Side-chain edits in a minibinder modelled against a Corynebacterium tyrosine recombinase domain-containing protein

Target sequence: MPSLRPAHQHDAAMVLALTLGAGFRASEVAHATGPFDPAQGLVTASGFRDLAPRQVPIAQVVLGQMSAFLEPVPAGRTLIRPARVATTTRLVGRFVARAWPEPPNLRRLRSSWIVGALSTGIDPSCLSDLAGTCDLTPYAAWARIPATQVADPRLIVPGTPGVWEVRYA

Starting binder sequence: MSIKEFVIKRAEELNKEFGQSDLAAYIILLMGVAPLWAAKQMKKMSKKERKKAKKYLKKVQKLASKFLKNGGSKEEFLKKLKKIK

Folding the sequences together gives this model.
Amino acid sequence: MPSLRPAHQHDAAMVLALTLGAGFRASEVAHATGPFDPAQGLVTASGFRDLAPRQVPIAQVVLGQMSAFLEPVPAGRTLIRPARVATTTRLVGRFVARAWPEPPNLRRLRSSWIVGALSTGIDPSCLSDLAGTCDLTPYAAWARIPATQVADPRLIVPGTPGVWEVRYA
Amino acid sequence: MSIKEFVIKRAEELNKEFGQSDLAAYIILLMGVAPLWAAKQMKKMSKKERKKAKKYLKKVQKLASKFLKNGGSKEEFLKKLKKIK
Repeated sequence: MPSLRPAHQHDAAMVLALTLGAGFRASEVAHATGPFDPAQGLVTASGFRDLAPRQVPIAQVVLGQMSAFLEPVPAGRTLIRPARVATTTRLVGRFVARAWPEPPNLRRLRSSWIVGALSTGIDPSCLSDLAGTCDLTPYAAWARIPATQVADPRLIVPGTPGVWEVRYA
Repeated sequence: MSIKEFVIKRAEELNKEFGQSDLAAYIILLMGVAPLWAAKQMKKMSKKERKKAKKYLKKVQKLASKFLKNGGSKEEFLKKLKKIK
């Protein structure tokens, strides 16, 4: 069970918003920083390995359920534990393990976001950029999209206006 | 409103928002919001009411885990969810 303290409720909601809602990896959850506005629902992954930072809109169905538990986060503070410096993926993992009786698998939450986004008909190259991966082929069967539509999606440059707005309707 | 009433109402609302290919996302989101709501309400509950709410949520989690492992339809999940006491 999430803690009754408001800060722990924010952190639990933010884990779901970033993973199920925006496809972040656990390391990206740990290192993501503000600014964050719950009304806008736009978050920045801090660059995984050699990848550039990317902006991702939180899926509206997830944001709609989580916004009542989310607080604004100022620039330069981590989205998880914004009153403290969150330093590692390990600290996020420990929080998740304590916050839920059966903690969600963060990798599965990211996969659910990718599959959900694919099923909306988003351009696979655009989704590859939002997901921070070059290969969507493992997910195509789960989304009932032919693998040929998701192979090698390097045709769209990250940061193009309009391609970062992904909404689940 | 009891925790059971909240969970069922929310499950019905979310059932409309997700397609069949989104069963996992539907279940996982429900299992995220229900404990958060319950945590807010437990400040207003007696010790007996908190224990009953935690017991109910554990049963809901077991059902969710079965569907996440085995699959099924949103309608089957909702039907079985409504039968949990």

The site was largely nonpolar. The central helix of the 85-residue binder set Ile28, Leu29, Val33 and Leu36 against a target surface that included Ala13, Leu20, Val61, Val62, Met66, Phe69 and Leu109. The binder's first helix reached target Val61 and Gln65, and its third reached target Glu102 and Arg108. All structures and binding changes described here were predicted by computation, and none was observed experimentally.

The first variant combined Gly19Pro, Asp22Ser and Pro35Gln and scored above the starting design. In the central helix, Gln35 kept proline's contact with target Met1 and added Trp100. In the preceding loop, position 19 stayed clear of the target, and Ser22 gave up aspartate's faint contacts. The binder shifted, losing the backbone hydrogen bond from its Leu68 to target Arg108. Moving a proline from helix to loop may have suited the fold, but no edit was isolated. All three were kept.

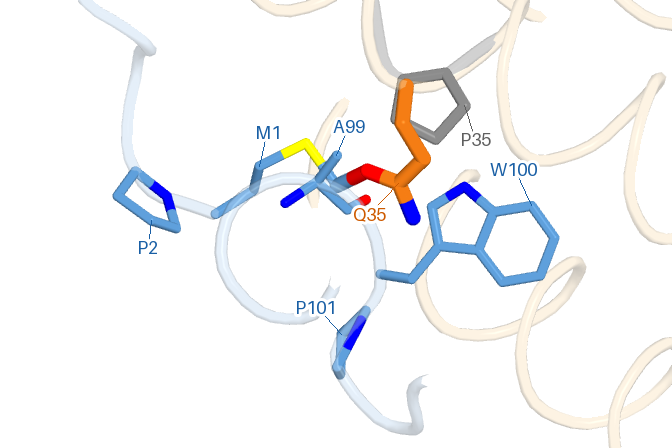
Pro35Gln near target Met1, Trp100 and Pro101, with the old side chain gray, the new one orange and target residues blue. These views use one predicted model apiece and draw its polar contacts as dashes; the discussion ignores those that don't recur across predictions.

Leu36Tyr with Gln61Val ranked far worse than the best design so far and was discarded. Binder Leu36 had nestled among target Gln9, Ala13, Met66 and Phe69, while binder Gln61, in the third helix, had met target Pro101. The variant could not be placed reliably. A rigid ring bearing a hydroxyl may fit that mostly nonpolar hollow poorly.

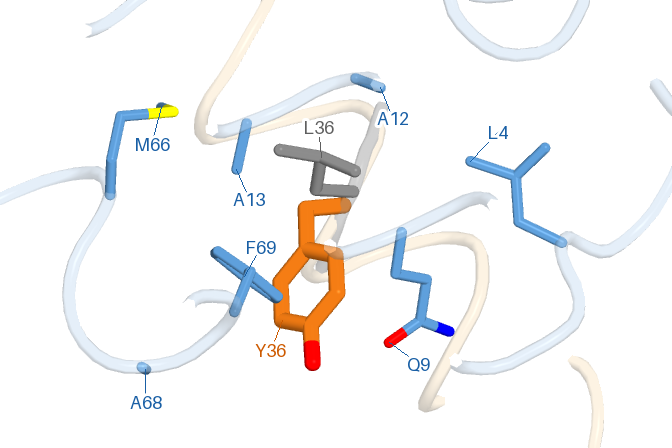
Leu36Tyr laid onto the earlier pose, near target Gln9, Ala13, Met66 and Phe69.

Leu29Ala with Met42Asn was predicted to be strongly deleterious. Binder Leu29 had rested against target Val62 and Gln65, whereas binder Met42 had no lasting target contact. No dependable binding arrangement emerged. Alanine removes most of leucine's nonpolar surface, although asparagine could also have weakened the central helix.

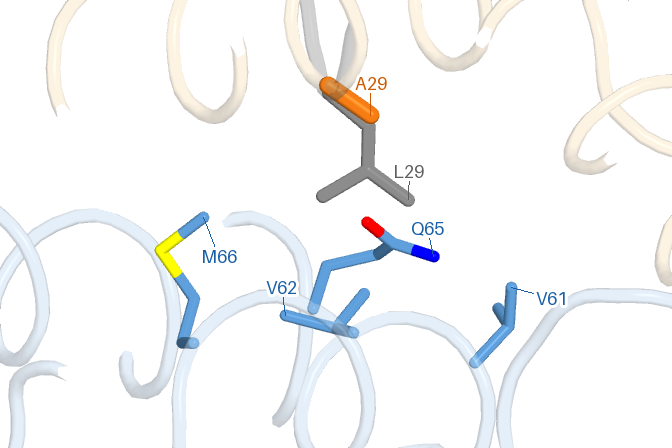
Leu29Ala laid onto the earlier pose, near target Val61, Val62, Gln65 and Met66.

Leu29Val with Gln61Lys also came out far behind in the prediction, and its placement was uncertain. Valine is nonpolar but shorter than leucine, so it may not have reached target Val62 as well. Lysine meanwhile introduced a charge where glutamine had lain against target Pro101.

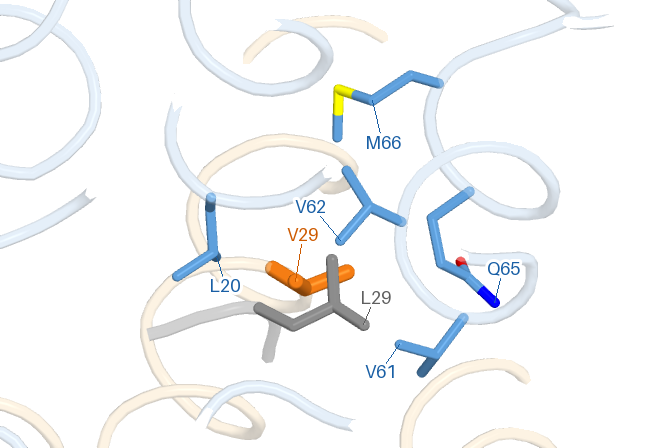
Leu29Val near target Leu20, Val61, Val62, Gln65 and Met66.

Leu14Phe with Leu29Glu was expected to reduce affinity sharply. Both binder leucines had touched target Gln65, and the model found no convincing complex without them. Burying a carboxylate beside target Val62 would probably be costly, and the larger ring in the first helix may have added strain.

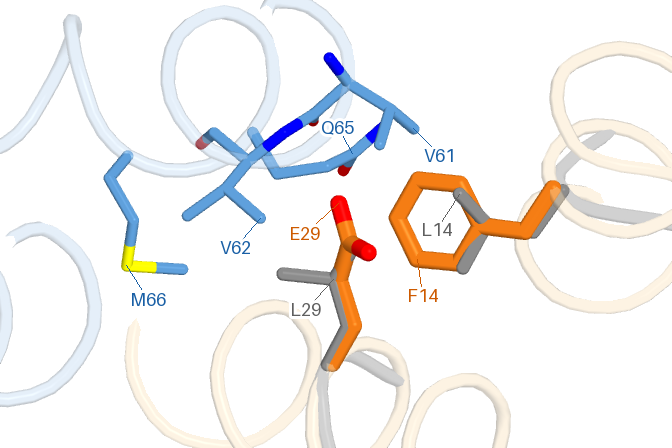
Leu14Phe and Leu29Glu laid onto the earlier pose, near target Val61, Val62, Gln65 and Met66.

Leu14Thr alone was predicted to be neutral and was not adopted. Threonine replaced leucine's packing against target Gln65 with a hydrogen bond to the same residue, and binder Arg10 also settled against it. A small polar side chain apparently served this amide about as well as leucine.

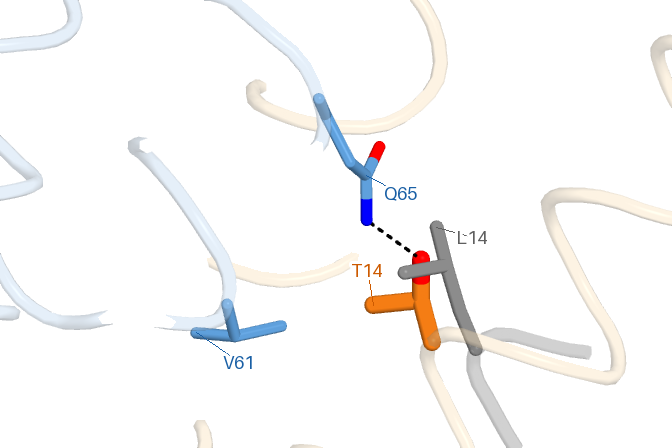
Leu14Thr near target Val61 and Gln65.

Leu29Ile with Val33Phe scored far below the best design so far. The original residues, a helical turn apart, had together covered target Val62, Gln65 and Met66, and the new contacts could not be established. Isoleucine matches leucine in size but branches nearer the backbone, while phenylalanine needs much more room than valine. Either could have spoiled a close fit.

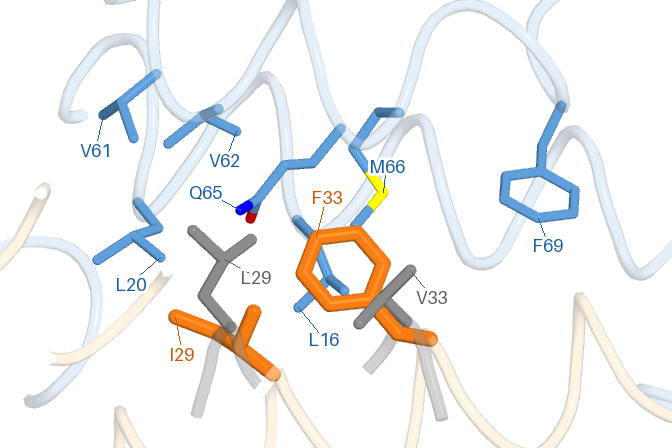
Leu29Ile and Val33Phe near target Leu20, Val62, Gln65, Met66 and Phe69.

Arg10Ile, Leu29Thr and Gln61Arg together ranked far worse, again without a trustworthy pose. Isoleucine could not reproduce the hydrogen bond from binder Arg10 to target Gln65. Threonine offered target Val62 a shorter, more polar partner, and arginine put a charge at the position that had faced target Pro101. Their separate effects remained unknown.

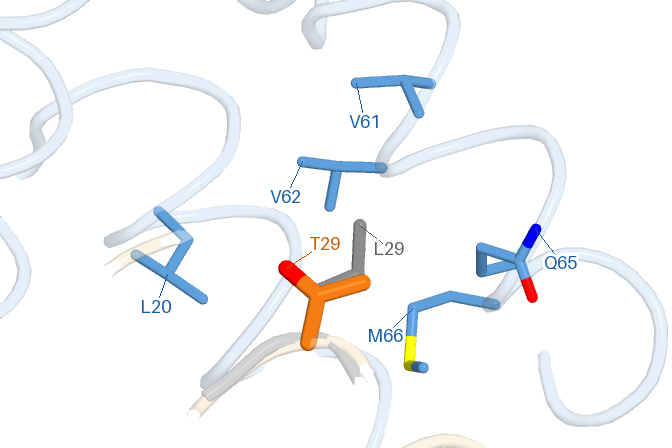
Leu29Thr laid onto the earlier pose, near target Leu20, Val61, Val62 and Gln65.

Leu14Tyr on its own was predicted to be strongly deleterious. The tyrosine lay against target Val61 instead of Gln65. Elsewhere, binder Ala25 gained contact with target Trp164, and binder Lys43 formed a hydrogen bond to the backbone of target Leu4, yet these did not compensate. Since threonine had been tolerated, the ring was probably too bulky to take leucine's place beside Gln65.

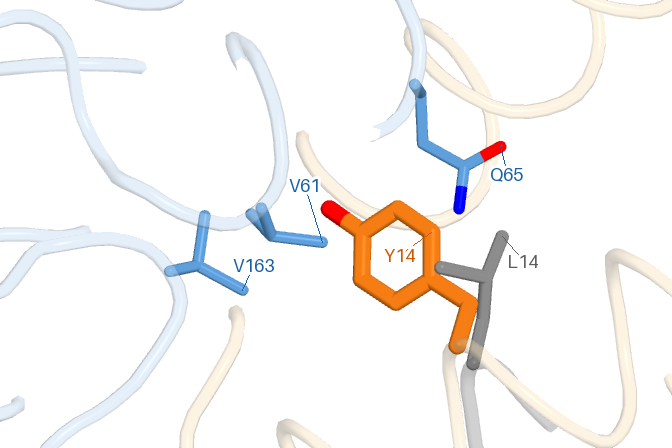
Leu14Tyr near target Val61, Gln65 and Val163.

Lys9Ser with Lys54Glu came out ahead in the prediction, and both edits were carried forward. Position 9, in the first helix, stayed off the target, and position 54, in the third, only grazed target Met1 before and after. The contacts did not explain the gain. Reducing the positive charge of this lysine-rich binder may have helped.

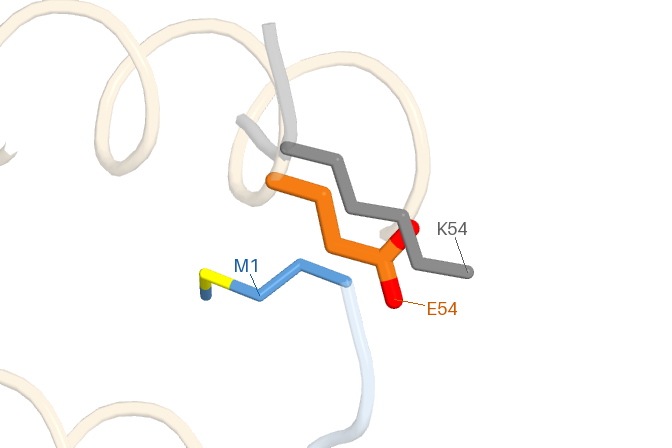
Lys54Glu near target Met1.

Phe18Met with Leu36Phe scored far below the new best design. In the loop, methionine preserved the contact with target Val61. Binder Phe36 retained target Ala13, Met66 and Phe69 but exchanged Gln9 for Leu4 and Ala12. The binder moved, and its Gln20 left target Thr120. The ring may have forced a poorer seating, though the loop edit could have contributed.

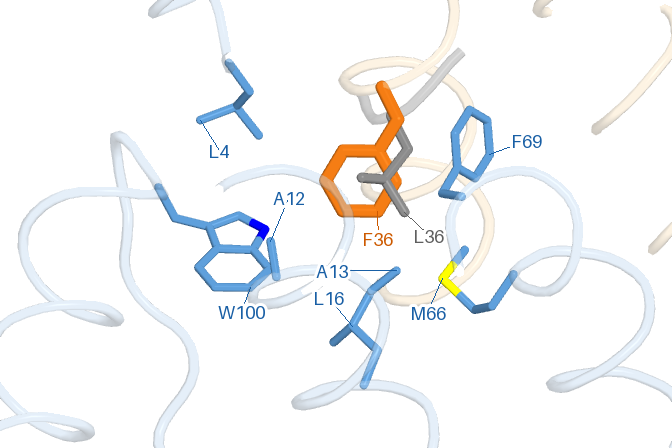
Leu36Phe near target Leu4, Ala12, Ala13, Met66 and Phe69.

Leu29Met with Leu36Ala was expected to reduce affinity greatly, and no reliable complex was obtained. By this stage binder Leu29 spanned target Leu20, Val61, Val62 and Gln65, while Leu36 still occupied its hollow beside target Phe69. Flexible methionine and small alanine presumably reproduced those fits poorly.

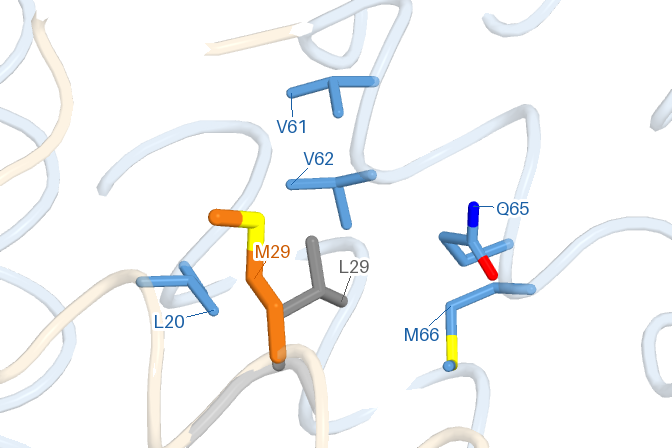
Leu29Met laid onto the earlier pose, near target Leu20, Val61, Val62 and Gln65.

Arg10His with Glu54Val ranked far worse. Histidine maintained both the hydrogen bond and the packing that arginine had made with target Gln65, and binder position 54 merely brushed target Pro2 instead of Met1. Such small contact changes did not account for the large loss.

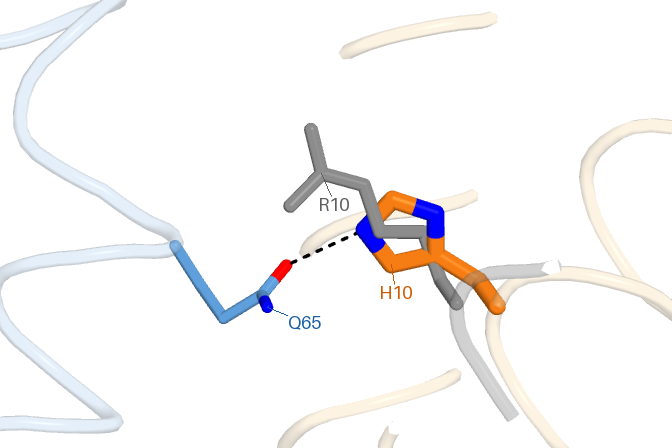
Arg10His near target Gln65.

Ser22Gln alone was expected to enhance affinity and was retained. Serine had made no persistent contact from the loop, whereas the longer glutamine reached target Gly116 and Trp164. Binder Glu17 also came against target Val61, while binder Gln20 lost target Thr120. The extra reach probably let the side chain cover surface left open by the target's glycine.

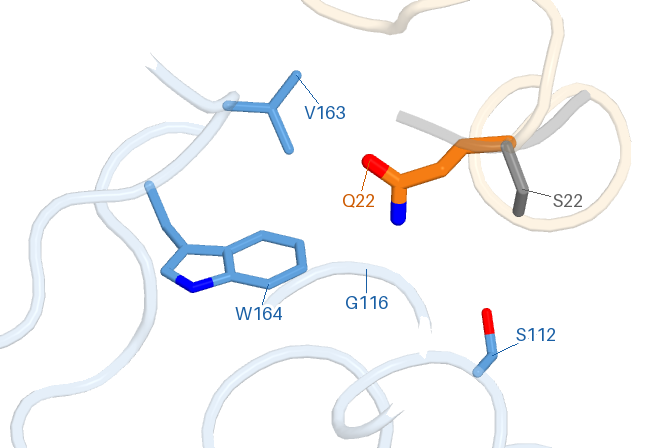
Ser22Gln near target Ser112, Gly116, Val163 and Trp164.

Phe18Thr with Trp37Tyr came out behind in the prediction. Binder Thr18 lost the ring's contact with target Val61 and only skimmed Val163. Position 37, in the central helix, remained marginal to target Phe69. Although binder Ile28 gained target Leu20, uncovering Val61 was a plausible cost.

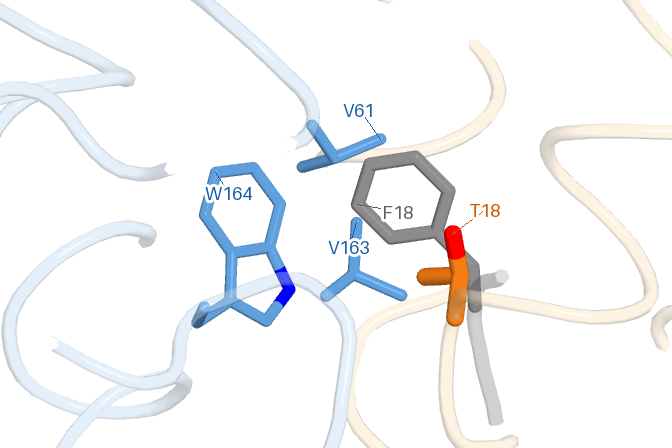
Phe18Thr near target Val61, Val163 and Trp164.

Gln35Asn ranked about level with the best design so far and was not kept. Glutamine had by then been lying against target Arg98. The shorter amide met target Ala99 instead, and binder Met31 picked up target Trp100. This edge of the interface seemed to accept either length.

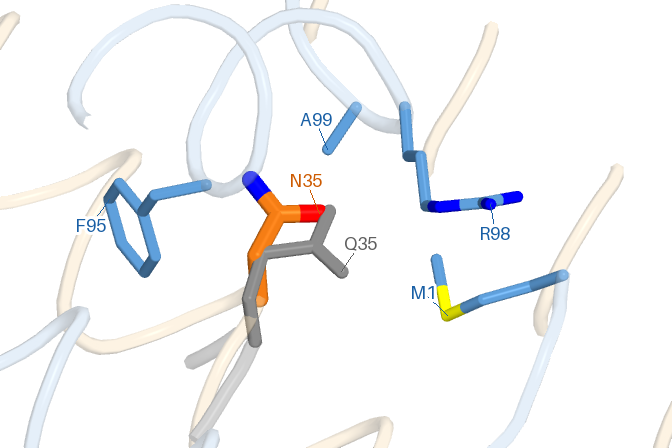
Gln35Asn near target Met1, Phe95, Arg98 and Ala99.

Asn15Val with Phe67Tyr was predicted to be beneficial, and both edits were adopted. Neither position, in the first and third helices respectively, touched the target steadily before or after. Binder Ser65, however, regained a hydrogen bond to target Glu102 that the starting design had made. The benefit may have come indirectly from how the binder's helices sat together.

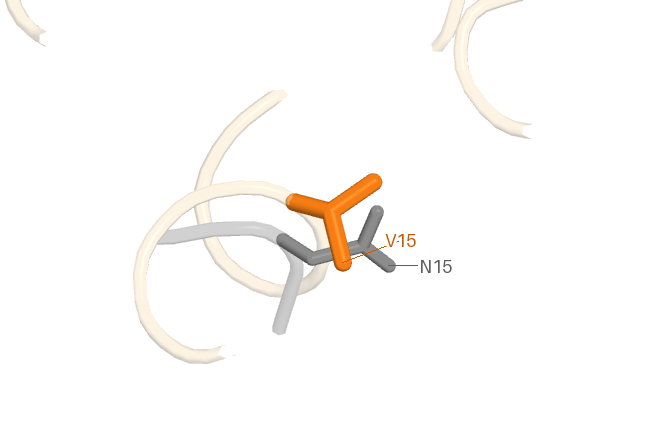
Asn15Val, with no target residue close enough to be drawn.

Leu36Gly with Lys43Glu scored below the best design so far and was discarded. Glycine only grazed target Gln9 and Phe69 and lost Ala13 and Met66, while glutamate gave up lysine's slight contact with target Pro6. Binder Phe18 gained target Trp164, Ala25 gained target Leu20, and binder Leu29 traded Leu20 for Met66. This rearrangement may have partly offset the emptied hollow.

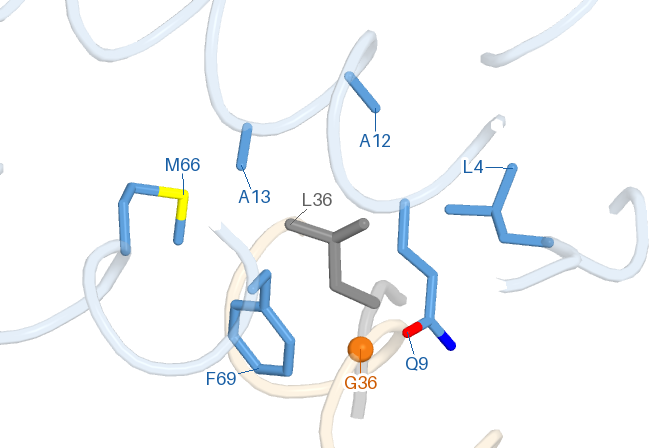
Leu36Gly near target Gln9, Ala13, Met66 and Phe69.

The best design overall was the variant that added Asn15Val and Phe67Tyr. It ranked far better than the start, with a confidently predicted interface, and also carried Lys9Ser, Gly19Pro, Asp22Gln (by way of serine), Pro35Gln and Lys54Glu.

Final binder sequence: MSIKEFVISRAEELVKEFPQSQLAAYIILLMGVAQLWAAKQMKKMSKKERKKAEKYLKKVQKLASKYLKNGGSKEEFLKKLKKIK

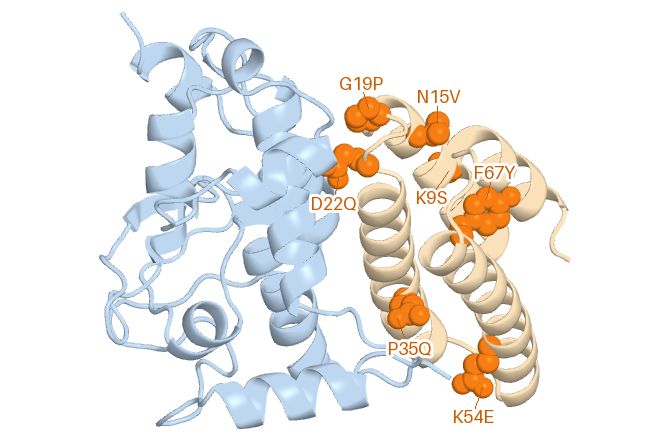
The final complex, with the target pale blue, the binder pale orange and side chains that differ from the start shown as orange spheres.

The predictions favored an aliphatic core on the binder's central helix: Leu29 against target Leu20, Val61, Val62 and Gln65, and Leu36 among target Gln9, Ala13, Met66 and Phe69. Binder Val33 covered target Gln65 and Met66, and Ile28 met target Pro104 and Leu109. Every variant replacing either leucine ranked worse, even with similar nonpolar residues, although each also carried other edits.

Around that core, the predictions favored leucine or threonine at binder position 14 beside target Gln65, and keeping Phe18 against target Val61. Glutamine suited position 22, where it finally hydrogen-bonded to the backbone of target Ser112, and either amide suited position 35. Binder Gln61 and Ser65 engaged target Glu102, the serine through a hydrogen bond. The predictions disfavored aromatic bulk at positions 14, 33 and 36 and smaller, polar or differently shaped replacements for the core leucines, with only Leu14Tyr tested alone. The predicted gains came from the rim and from positions away from the target, with the core left intact.